# Nanobody substitutions against 2-isopropylmalate synthase

The target is bacterial 2-isopropylmalate synthase, which catalyzes the first committed step of leucine biosynthesis.

Target sequence: MGRSAFAHKGGVHVSAVTKNSAAYEHMPPELVGNSRRVLVSDMAGKSNIAYKAKALGIDLDKKNALGKVVREVKLMEDKGYQFDAADGSLSVLMKKAVGQFVEPFTLECFSVVTSRTLDNPCLSQATIKISVGGEEELTAAEGNGPVNALDHALRKALTKFYPQIKEMHLVDFKVRTLEGSEGTAAGVRVLLDSTDGSELWSTTGVSENIIEASWQALIDSIEYKLSKDRKKR

Starting nanobody, 117 residues: EVQLVESGGGLVQPGRSLTLSCAASGSTFSFSVSGWYRQAPGKQRELVAAIGFLMTSYADSVKGRFTISRDNAKNSIYLQMNSLRPEDTALYYCARKDEDRSSFQYWGQGTQVTVSS

Predicted structure:
Amino acid sequence: MGRSAFAHKGGVHVSAVTKNSAAYEHMPPELVGNSRRVLVSDMAGKSNIAYKAKALGIDLDKKNALGKVVREVKLMEDKGYQFDAADGSLSVLMKKAVGQFVEPFTLECFSVVTSRTLDNPCLSQATIKISVGGEEELTAAEGNGPVNALDHALRKALTKFYPQIKEMHLVDFKVRTLEGSEGTAAGVRVLLDSTDGSELWSTTGVSENIIEASWQALIDSIEYKLSKDRKKR
Amino acid sequence: EVQLVESGGGLVQPGRSLTLSCAASGSTFSFSVSGWYRQAPGKQRELVAAIGFLMTSYADSVKGRFTISRDNAKNSIYLQMNSLRPEDTALYYCARKDEDRSSFQYWGQGTQVTVSS
Repeated sequence: MGRSAFAHKGGVHVSAVTKNSAAYEHMPPELVGNSRRVLVSDMAGKSNIAYKAKALGIDLDKKNALGKVVREVKLMEDKGYQFDAADGSLSVLMKKAVGQFVEPFTLECFSVVTSRTLDNPCLSQATIKISVGGEEELTAAEGNGPVNALDHALRKALTKFYPQIKEMHLVDFKVRTLEGSEGTAAGVRVLLDSTDGSELWSTTGVSENIIEASWQALIDSIEYKLSKDRKKR
Repeated sequence: EVQLVESGGGLVQPGRSLTLSCAASGSTFSFSVSGWYRQAPGKQRELVAAIGFLMTSYADSVKGRFTISRDNAKNSIYLQMNSLRPEDTALYYCARKDEDRSSFQYWGQGTQVTVSS
């Protein structure tokens, strides 16, 4: 069953009637003599997932996880997620499936406010409250946009517990609209690229709300960083 | 077919500056992130700088000295390297990726930068 990585405690199965072409977005069928290009994430085949797991250093034979990962990736791609552009998100999903994931924090709440004044560029402010091991942290930050402010506030809160977060930077942010199902609003897909100066990784999020989709991708990016640094130890 | 060609490397004295260029050629492309990597003899290849829509990022060893930039009209990225040190001696590679990929697909052959008296 498809629980997304962001569905913590709010605990809902998000169903999206997203046509499969979200994984083929911007790519007309031109490969293999008029056959659609078989995107890795759209096919969600066992061999492809196994290849990705090996490249990411994750042993999916543990807990018989390969089949579960294949099913989960397919369900999420049906909702508009794009994992072949988001190895960071895929890595987190795989680690959760094999029981090698430790949730680094719990979100209590956040708010983001964007303001424009007559003589100044838009400024965004974010406030976030998280807990790590029962200890709460409340922070605020500014940014050039709402996602930037949210990222800064989140990282300020997490740096107290995980100093390695200071190494991370968001490098790229893409938003694509997804075709809405009949009677529902169109969703968006966010793709984030992050780096810690030595590695670059990509994460994804999908929601009808761009801030929520961005939050999913941010969480995956941070969880990827913390997970890979724990493995180094 | 996308091809990346670096230029601008050479031999320079410590404290001087160089500008590296990387031009992309081929069909239409939509790069999400572009970067510069370097590899010194006997060392691992390392990320030096990266650029995307949001911001640029730099390795700690080059912050304040190097600046990455992008000119989409020329399909090019640049690395301005100021206050060069002998430790910056390396083969410098341009790397670029499409928005639908997690890893860099396109790499140049590299341009040598040598900083010595």

The site centers on the target's strand residues His169 to Arg176, Leu191 to Thr195 and Leu200 to Ser202, with helical residues such as Ala85, Asp87, Asp151 and Arg155 also lining it. The binder starts with CDR2 along target Leu170 to Phe173, while CDR3 reaches target Asp87, Arg176, Asp193 and Leu200. Numbering is sequential along each chain and follows no antibody scheme. All structures and binding effects here are computed, not measured.

## Design 1: G52P+F53Y

Swap in G52P+F53Y and the nanobody is predicted to bind more weakly than the start. In the starting CDR2, Gly52 grazes target Val171 and Asp172, and the Phe53 backbone hydrogen-bonds to that aspartate. The variant cannot be placed reliably. Proline restricts the backbone and might distort this stretch, but its effect cannot be separated from that of the tyrosine.

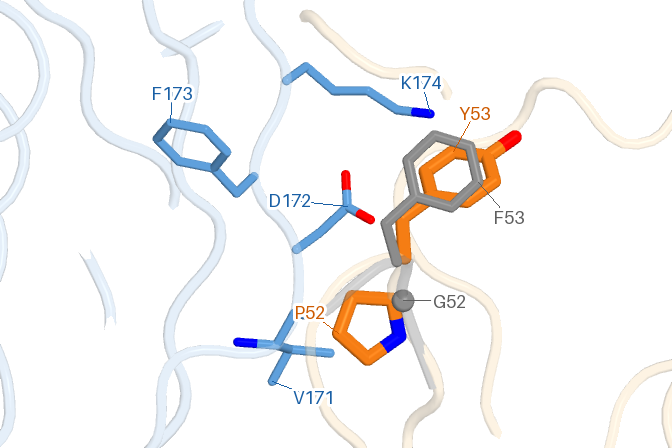
G52P+F53Y overlaid on the earlier pose near target Val171 to Lys174, with old side chains in gray, new ones in orange and target residues in blue. Throughout, dashed lines are the polar contacts of just the one model drawn; the text goes by what most predictions agree on, which may be fewer bonds.

## Design 2: S57Y

S57Y leaves the predicted hold on the target far tighter than at the start. Ser57 in CDR2 only skims target His169, Val171 and Thr195, whereas tyrosine rests against His169, Thr195 and Gly197. The ring probably covers a surface that serine is too short to fill. Binder Tyr37 also gains a hydrogen bond to the target Ser198 backbone, and binder Met55 gains packing against target Val171 and Asp172. S57Y is carried forward.

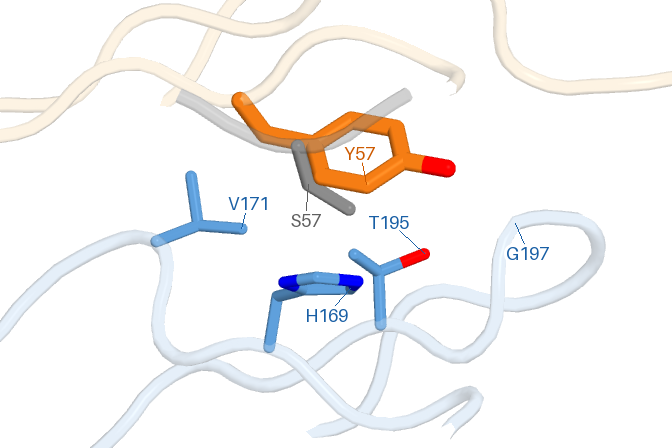
S57Y beside target His169, Val171, Thr195 and Gly197.

## Design 3: M55G+K97R

For M55G+K97R, the computed effect on binding is strongly unfavorable against the best design so far. Beforehand, Met55 in CDR2 lies against target Leu170 to Asp172, and Lys97 in CDR3 forms a salt bridge with target Asp193 while touching Leu200. No trustworthy pose emerges for the variant. Glycine removes a packing side chain and loosens the backbone, while arginine keeps the charge in a bulkier shape, so either could be responsible.

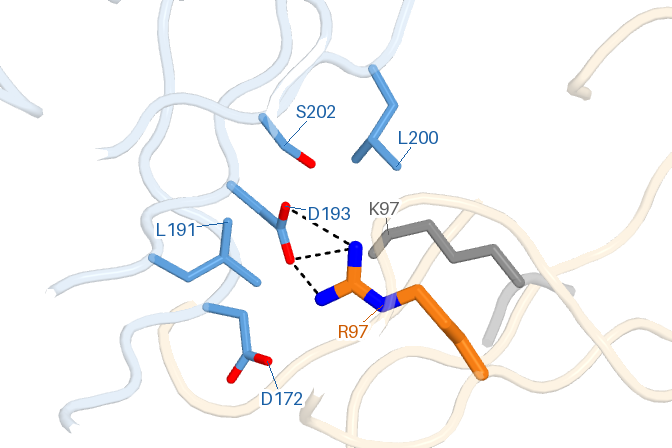
K97R among target Asp172, Leu191, Asp193, Leu200 and Ser202.

## Design 4: Y57W

With Y57W, modelled binding shows a large loss relative to the best design so far. The binder's tyrosine fits against target His169, Thr195 and Gly197, but the placement of the tryptophan variant is uncertain. Aromatic character alone appears insufficient, perhaps because the double ring is too broad for this patch.

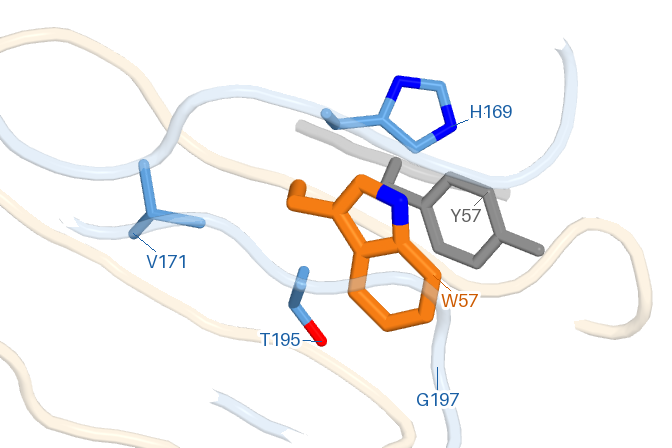
Y57W near target His169, Val171, Thr195 and Gly197.

## Design 5: K97N

Variant K97N is predicted to be a badly compromised binder compared with the best design so far. Asparagine is short and neutral, so it cannot reproduce the lysine's salt bridge to target Asp193 and may fall short of Leu200. Losing the charge pair is a plausible cause, although there is no dependable pose to confirm it.

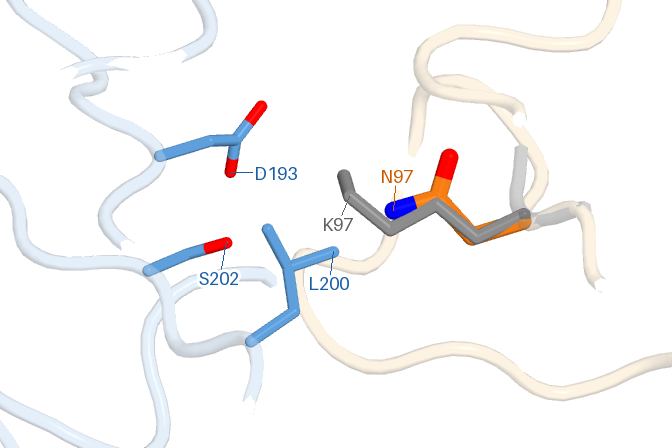
K97N overlaid on the earlier pose, with target Asp193, Leu200 and Ser202.

## Design 6: G52L+R101F

G52L+R101F, computed outcome: likely far looser than the best design so far. Both original residues make only glancing contact, Gly52 with target Val171 and Asp172, and CDR3 Arg101 with target Ala85 and Ser202. The new contacts cannot be assigned with confidence. Both designs that replace Gly52 fare worse, which suggests a need for a small or flexible residue, but each includes a second substitution.

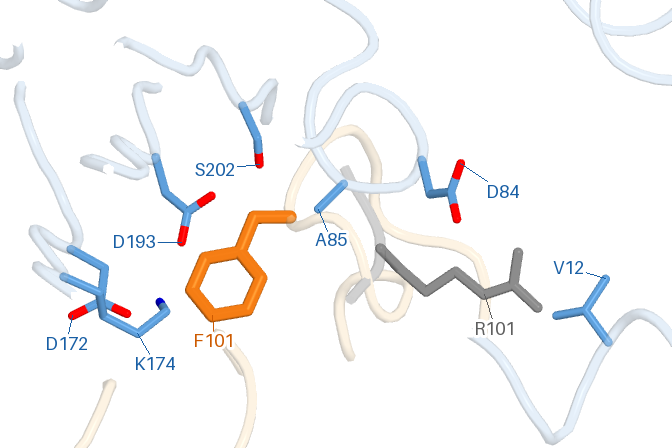
R101F overlaid on the earlier pose, with target residues including Asp84, Ala85 and Ser202.

## Design 7: M55E

Swap in M55E and the nanobody ends up a stronger predicted binder than the best design so far. Methionine lies across target Leu170, Val171 and Asp172. Glutamate keeps the Leu170 packing and adds a main-chain hydrogen bond with that residue. Nearby, binder Phe53 gains a main-chain bond with target Val171 and contact with Lys174.

Better pairing of CDR2 with the target strand may outweigh the apparent costs: the new carboxylate sits near the like-charged target Asp151, and binder framework residues Tyr37 and Leu47 lose contacts around target Thr195 to Ser198. M55E is kept alongside S57Y.

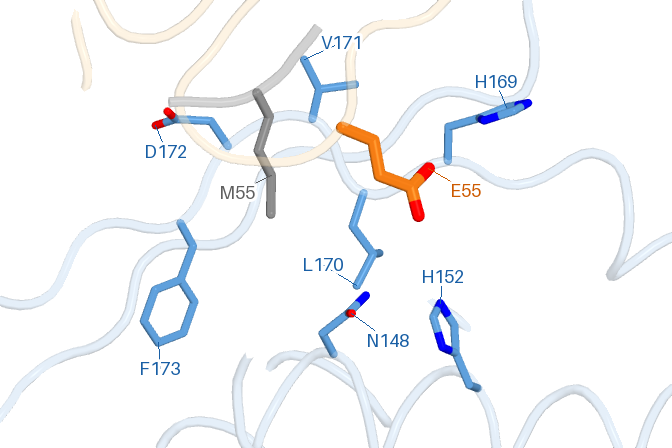
M55E along target His169 to Phe173, with Asn148 and His152 also drawn.

## Design 8: L54Y

L54Y leaves the modelled hold about as it is in the best design so far. At this CDR2 position, both residues lie against target Leu170 to Phe173 and share a backbone hydrogen bond with Val171. Tyrosine adds packing and a hydrogen bond to target Asn148, but binder Glu55 loses its packing against target Leu170. These changes may cancel, and Leu54 stays.

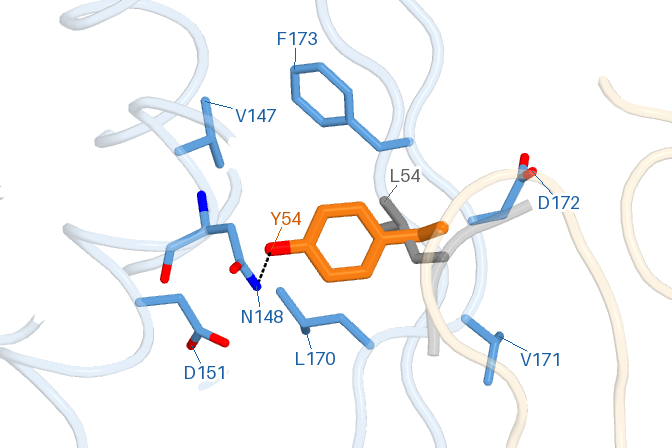
L54Y with target Asn148, Asp151 and Leu170 to Phe173.

## Design 9: R101K

For R101K, the predicted effect on binding is neutral against the best design so far. Arginine brushes target Asp84, Ala85 and Ser202, and lysine brushes the latter two. Keeping the charge at such a peripheral CDR3 position probably changes little. Arg101 is retained.

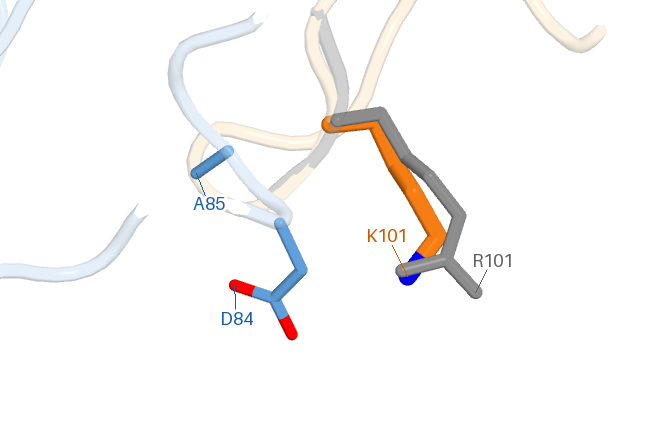
R101K near target Asp84 and Ala85.

## Design 10: I51M+F53N

With I51M+F53N, computed binding shows a gain over the best design so far. CDR2 position 51 hardly reaches target Val171 with either side chain. Asn53 preserves the phenylalanine's backbone bonds to target Val171 and Asp172, gives up packing against Lys174, and adds a hydrogen bond to the Phe173 backbone. Binder Glu99 now contacts target Lys174, while binder Val33 loses its packing against target Asp172.

A small amide seems well suited to the strand's accessible backbone groups, although no variant isolates it from Met51. Both substitutions are carried forward with M55E and S57Y.

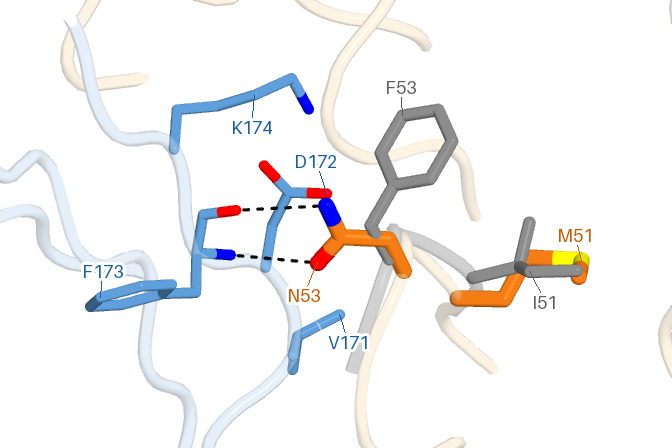
I51M+F53N beside target Val171, Asp172, Phe173 and Lys174.

## Design 11: Y57Q

Variant Y57Q behaves in the model as a weaker binder than the best design so far. Glutamine still meets target His169 and Thr195, and even hydrogen-bonds to the histidine, but it loses the tyrosine's contact with Gly197. Taken with serine and tryptophan, this suggests that a ring of suitable size matters more here than an extra polar bond.

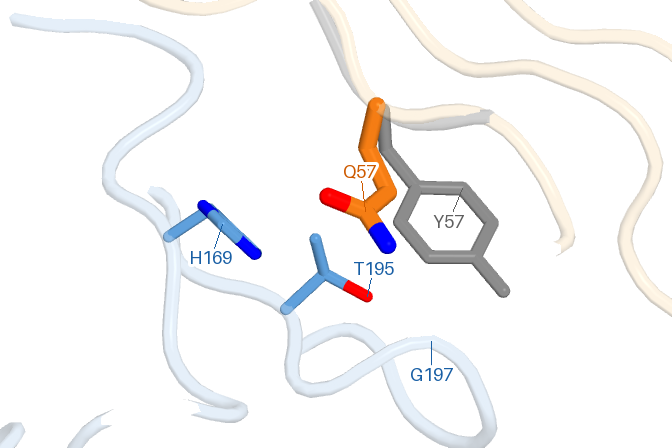
Y57Q with target His169, Thr195 and Gly197, the earlier binder overlaid on the new pose.

## Design 12: E55V

E55V, predicted outcome: likely much looser than the best design so far. In that design, which includes I51M+F53N, Glu55 forms a salt bridge with target Arg155 and hydrogen-bonds to His169 and the Leu170 backbone, despite the nearby Asp151. Valine replaces all this with a main-chain bond to target Val171, and binder Asn53 loses its own main-chain bond to that residue. Contacts gained by binder Val33, Leu47 and Asn53 apparently cannot make up for the missing polar network.

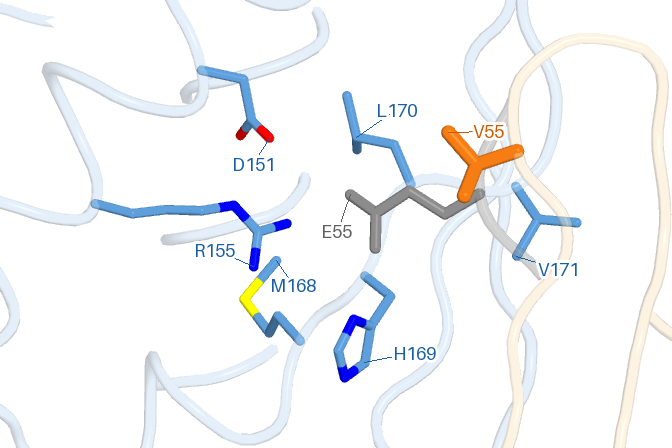
E55V among target Asp151, Arg155 and Met168 to Val171.

## Design 13: E55A

Swap in E55A and the nanobody is expected to bind more weakly than the best design so far. Like valine, alanine bonds through its backbone to target Val171 and gives up the links to Arg155, His169 and Leu170. The binder shifts, and its Ser102 loses hydrogen bonds to the backbone of target Ala85 and Ala86. The loss is smaller than with valine, whose branching may impose an additional cost.

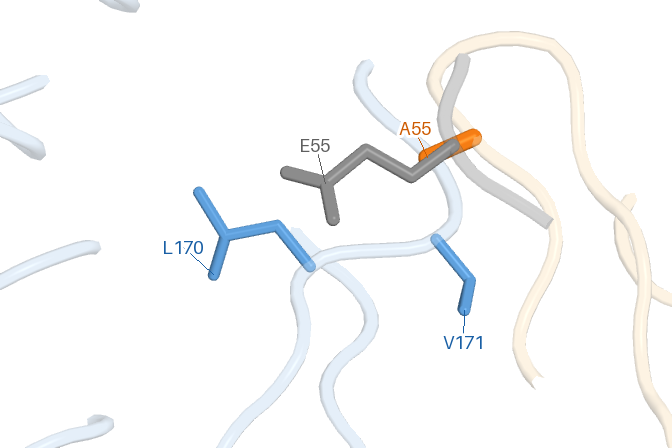
E55A with target Leu170 and Val171, the earlier binder overlaid on the new pose.

## Design 14: D100Y

D100Y leaves the predicted hold level with the best design so far. Aspartate and tyrosine at this CDR3 position both sit at the fringe of target Gln82, Asp84 and Ala85, so the ring seems to find no useful surface. Binder Glu99 loses its packing against target Lys174 without evident cost. Asp100 stays.

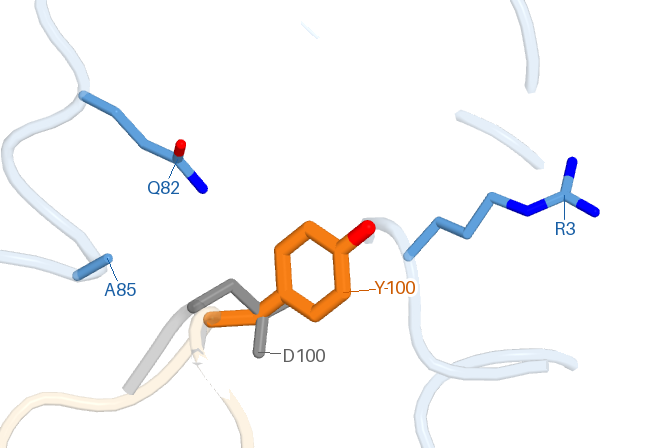
D100Y with target Arg3, Gln82 and Ala85, the earlier binder overlaid on the new pose.

## Design 15: E55R+E99A

For E55R+E99A, the modelled effect on binding is strongly unfavorable against the best design so far. Binder Glu55 normally pairs with target Arg155, and Glu99 in CDR3 with target Arg176. Both salt bridges disappear and the pose moves. Arg55 touches target Leu170 and shares a backbone bond with Val171, while Ala99 retains only contact with target Lys174. Repulsion between the new arginine and target Arg155 may contribute, but the share of each substitution is unknown.

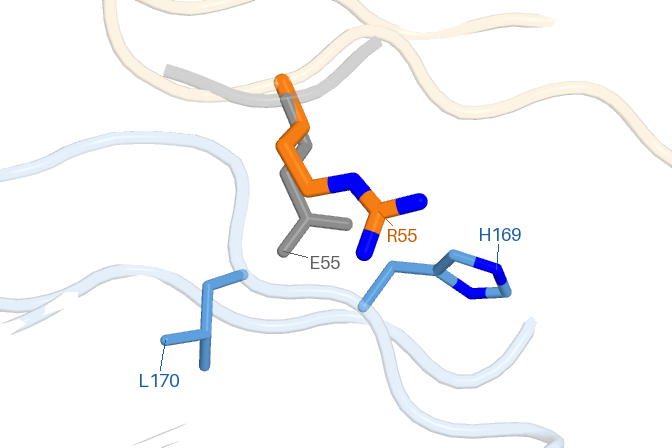
E55R with target His169 and Leu170, the earlier binder overlaid on the new pose.

## Design 16: K97Y

With K97Y, predicted binding shows a loss relative to the best design so far. Tyrosine leans on target Leu200 but cannot replace the lysine's salt bridge to Asp193. The binder repositions, and its Ser102 loses hydrogen bonds to target Ala86, Asp87 and Ser202. Both neutral replacements for Lys97 fare worse, which points to the charge pair. The ring's hydrophobic contact may explain why tyrosine costs less than asparagine.

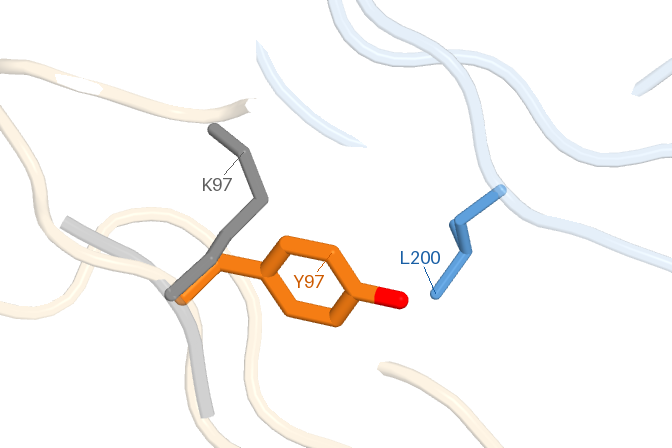
K97Y with target Leu200, the earlier binder overlaid on the new pose.

## I51M+F53N+M55E+S57Y together

Design 10 is the best overall. It carries I51M+F53N+M55E+S57Y, has a confidently modelled interface, and is predicted to bind far better than the start.

Final sequence: EVQLVESGGGLVQPGRSLTLSCAASGSTFSFSVSGWYRQAPGKQRELVAAMGNLETYYADSVKGRFTISRDNAKNSIYLQMNSLRPEDTALYYCARKDEDRSSFQYWGQGTQVTVSS

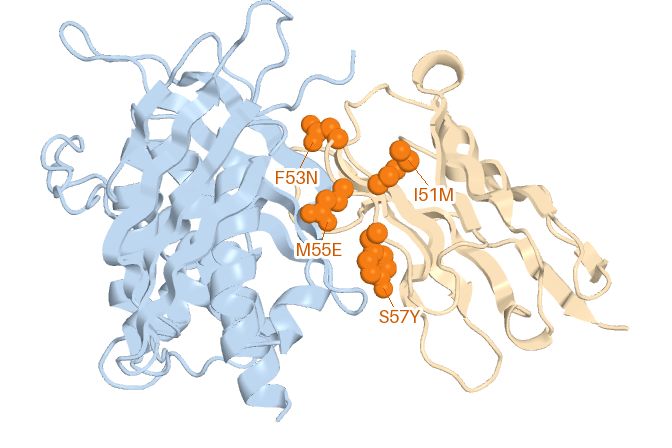
The whole final complex, with the target in pale blue, the binder in pale orange and side chains that differ from the start as orange spheres.

## What this target wants from a binder

The predictions favor a CDR2 whose backbone pairs with the target strand around Leu170 to Phe173. Within that loop they favor asparagine at 53, tested only together with Met51, and leucine or tyrosine for packing at 54. Glutamate suits position 55, where it can reach target Arg155 and His169. Tyrosine at 57, covering target His169, Thr195 and Gly197, gives the largest predicted gain.

In CDR3, the predictions favor lysine at 97 opposite target Asp193. The best model also keeps binder Glu99 paired with target Arg176, binder Ser102 bonded to the target backbone at Ala85 to Asp87, and nonpolar contacts from binder Val33, Leu47 and Phe104, though none of these is tested alone. Binder positions 100 and 101 look peripheral, with D100Y and R101K making no appreciable difference.

The predictions disfavor valine or alanine at binder position 55, serine, glutamine or tryptophan at 57, and neutral residues at 97. On the less certain evidence of paired substitutions, they also argue against replacing Gly52, and against the combinations M55G+K97R and E55R+E99A.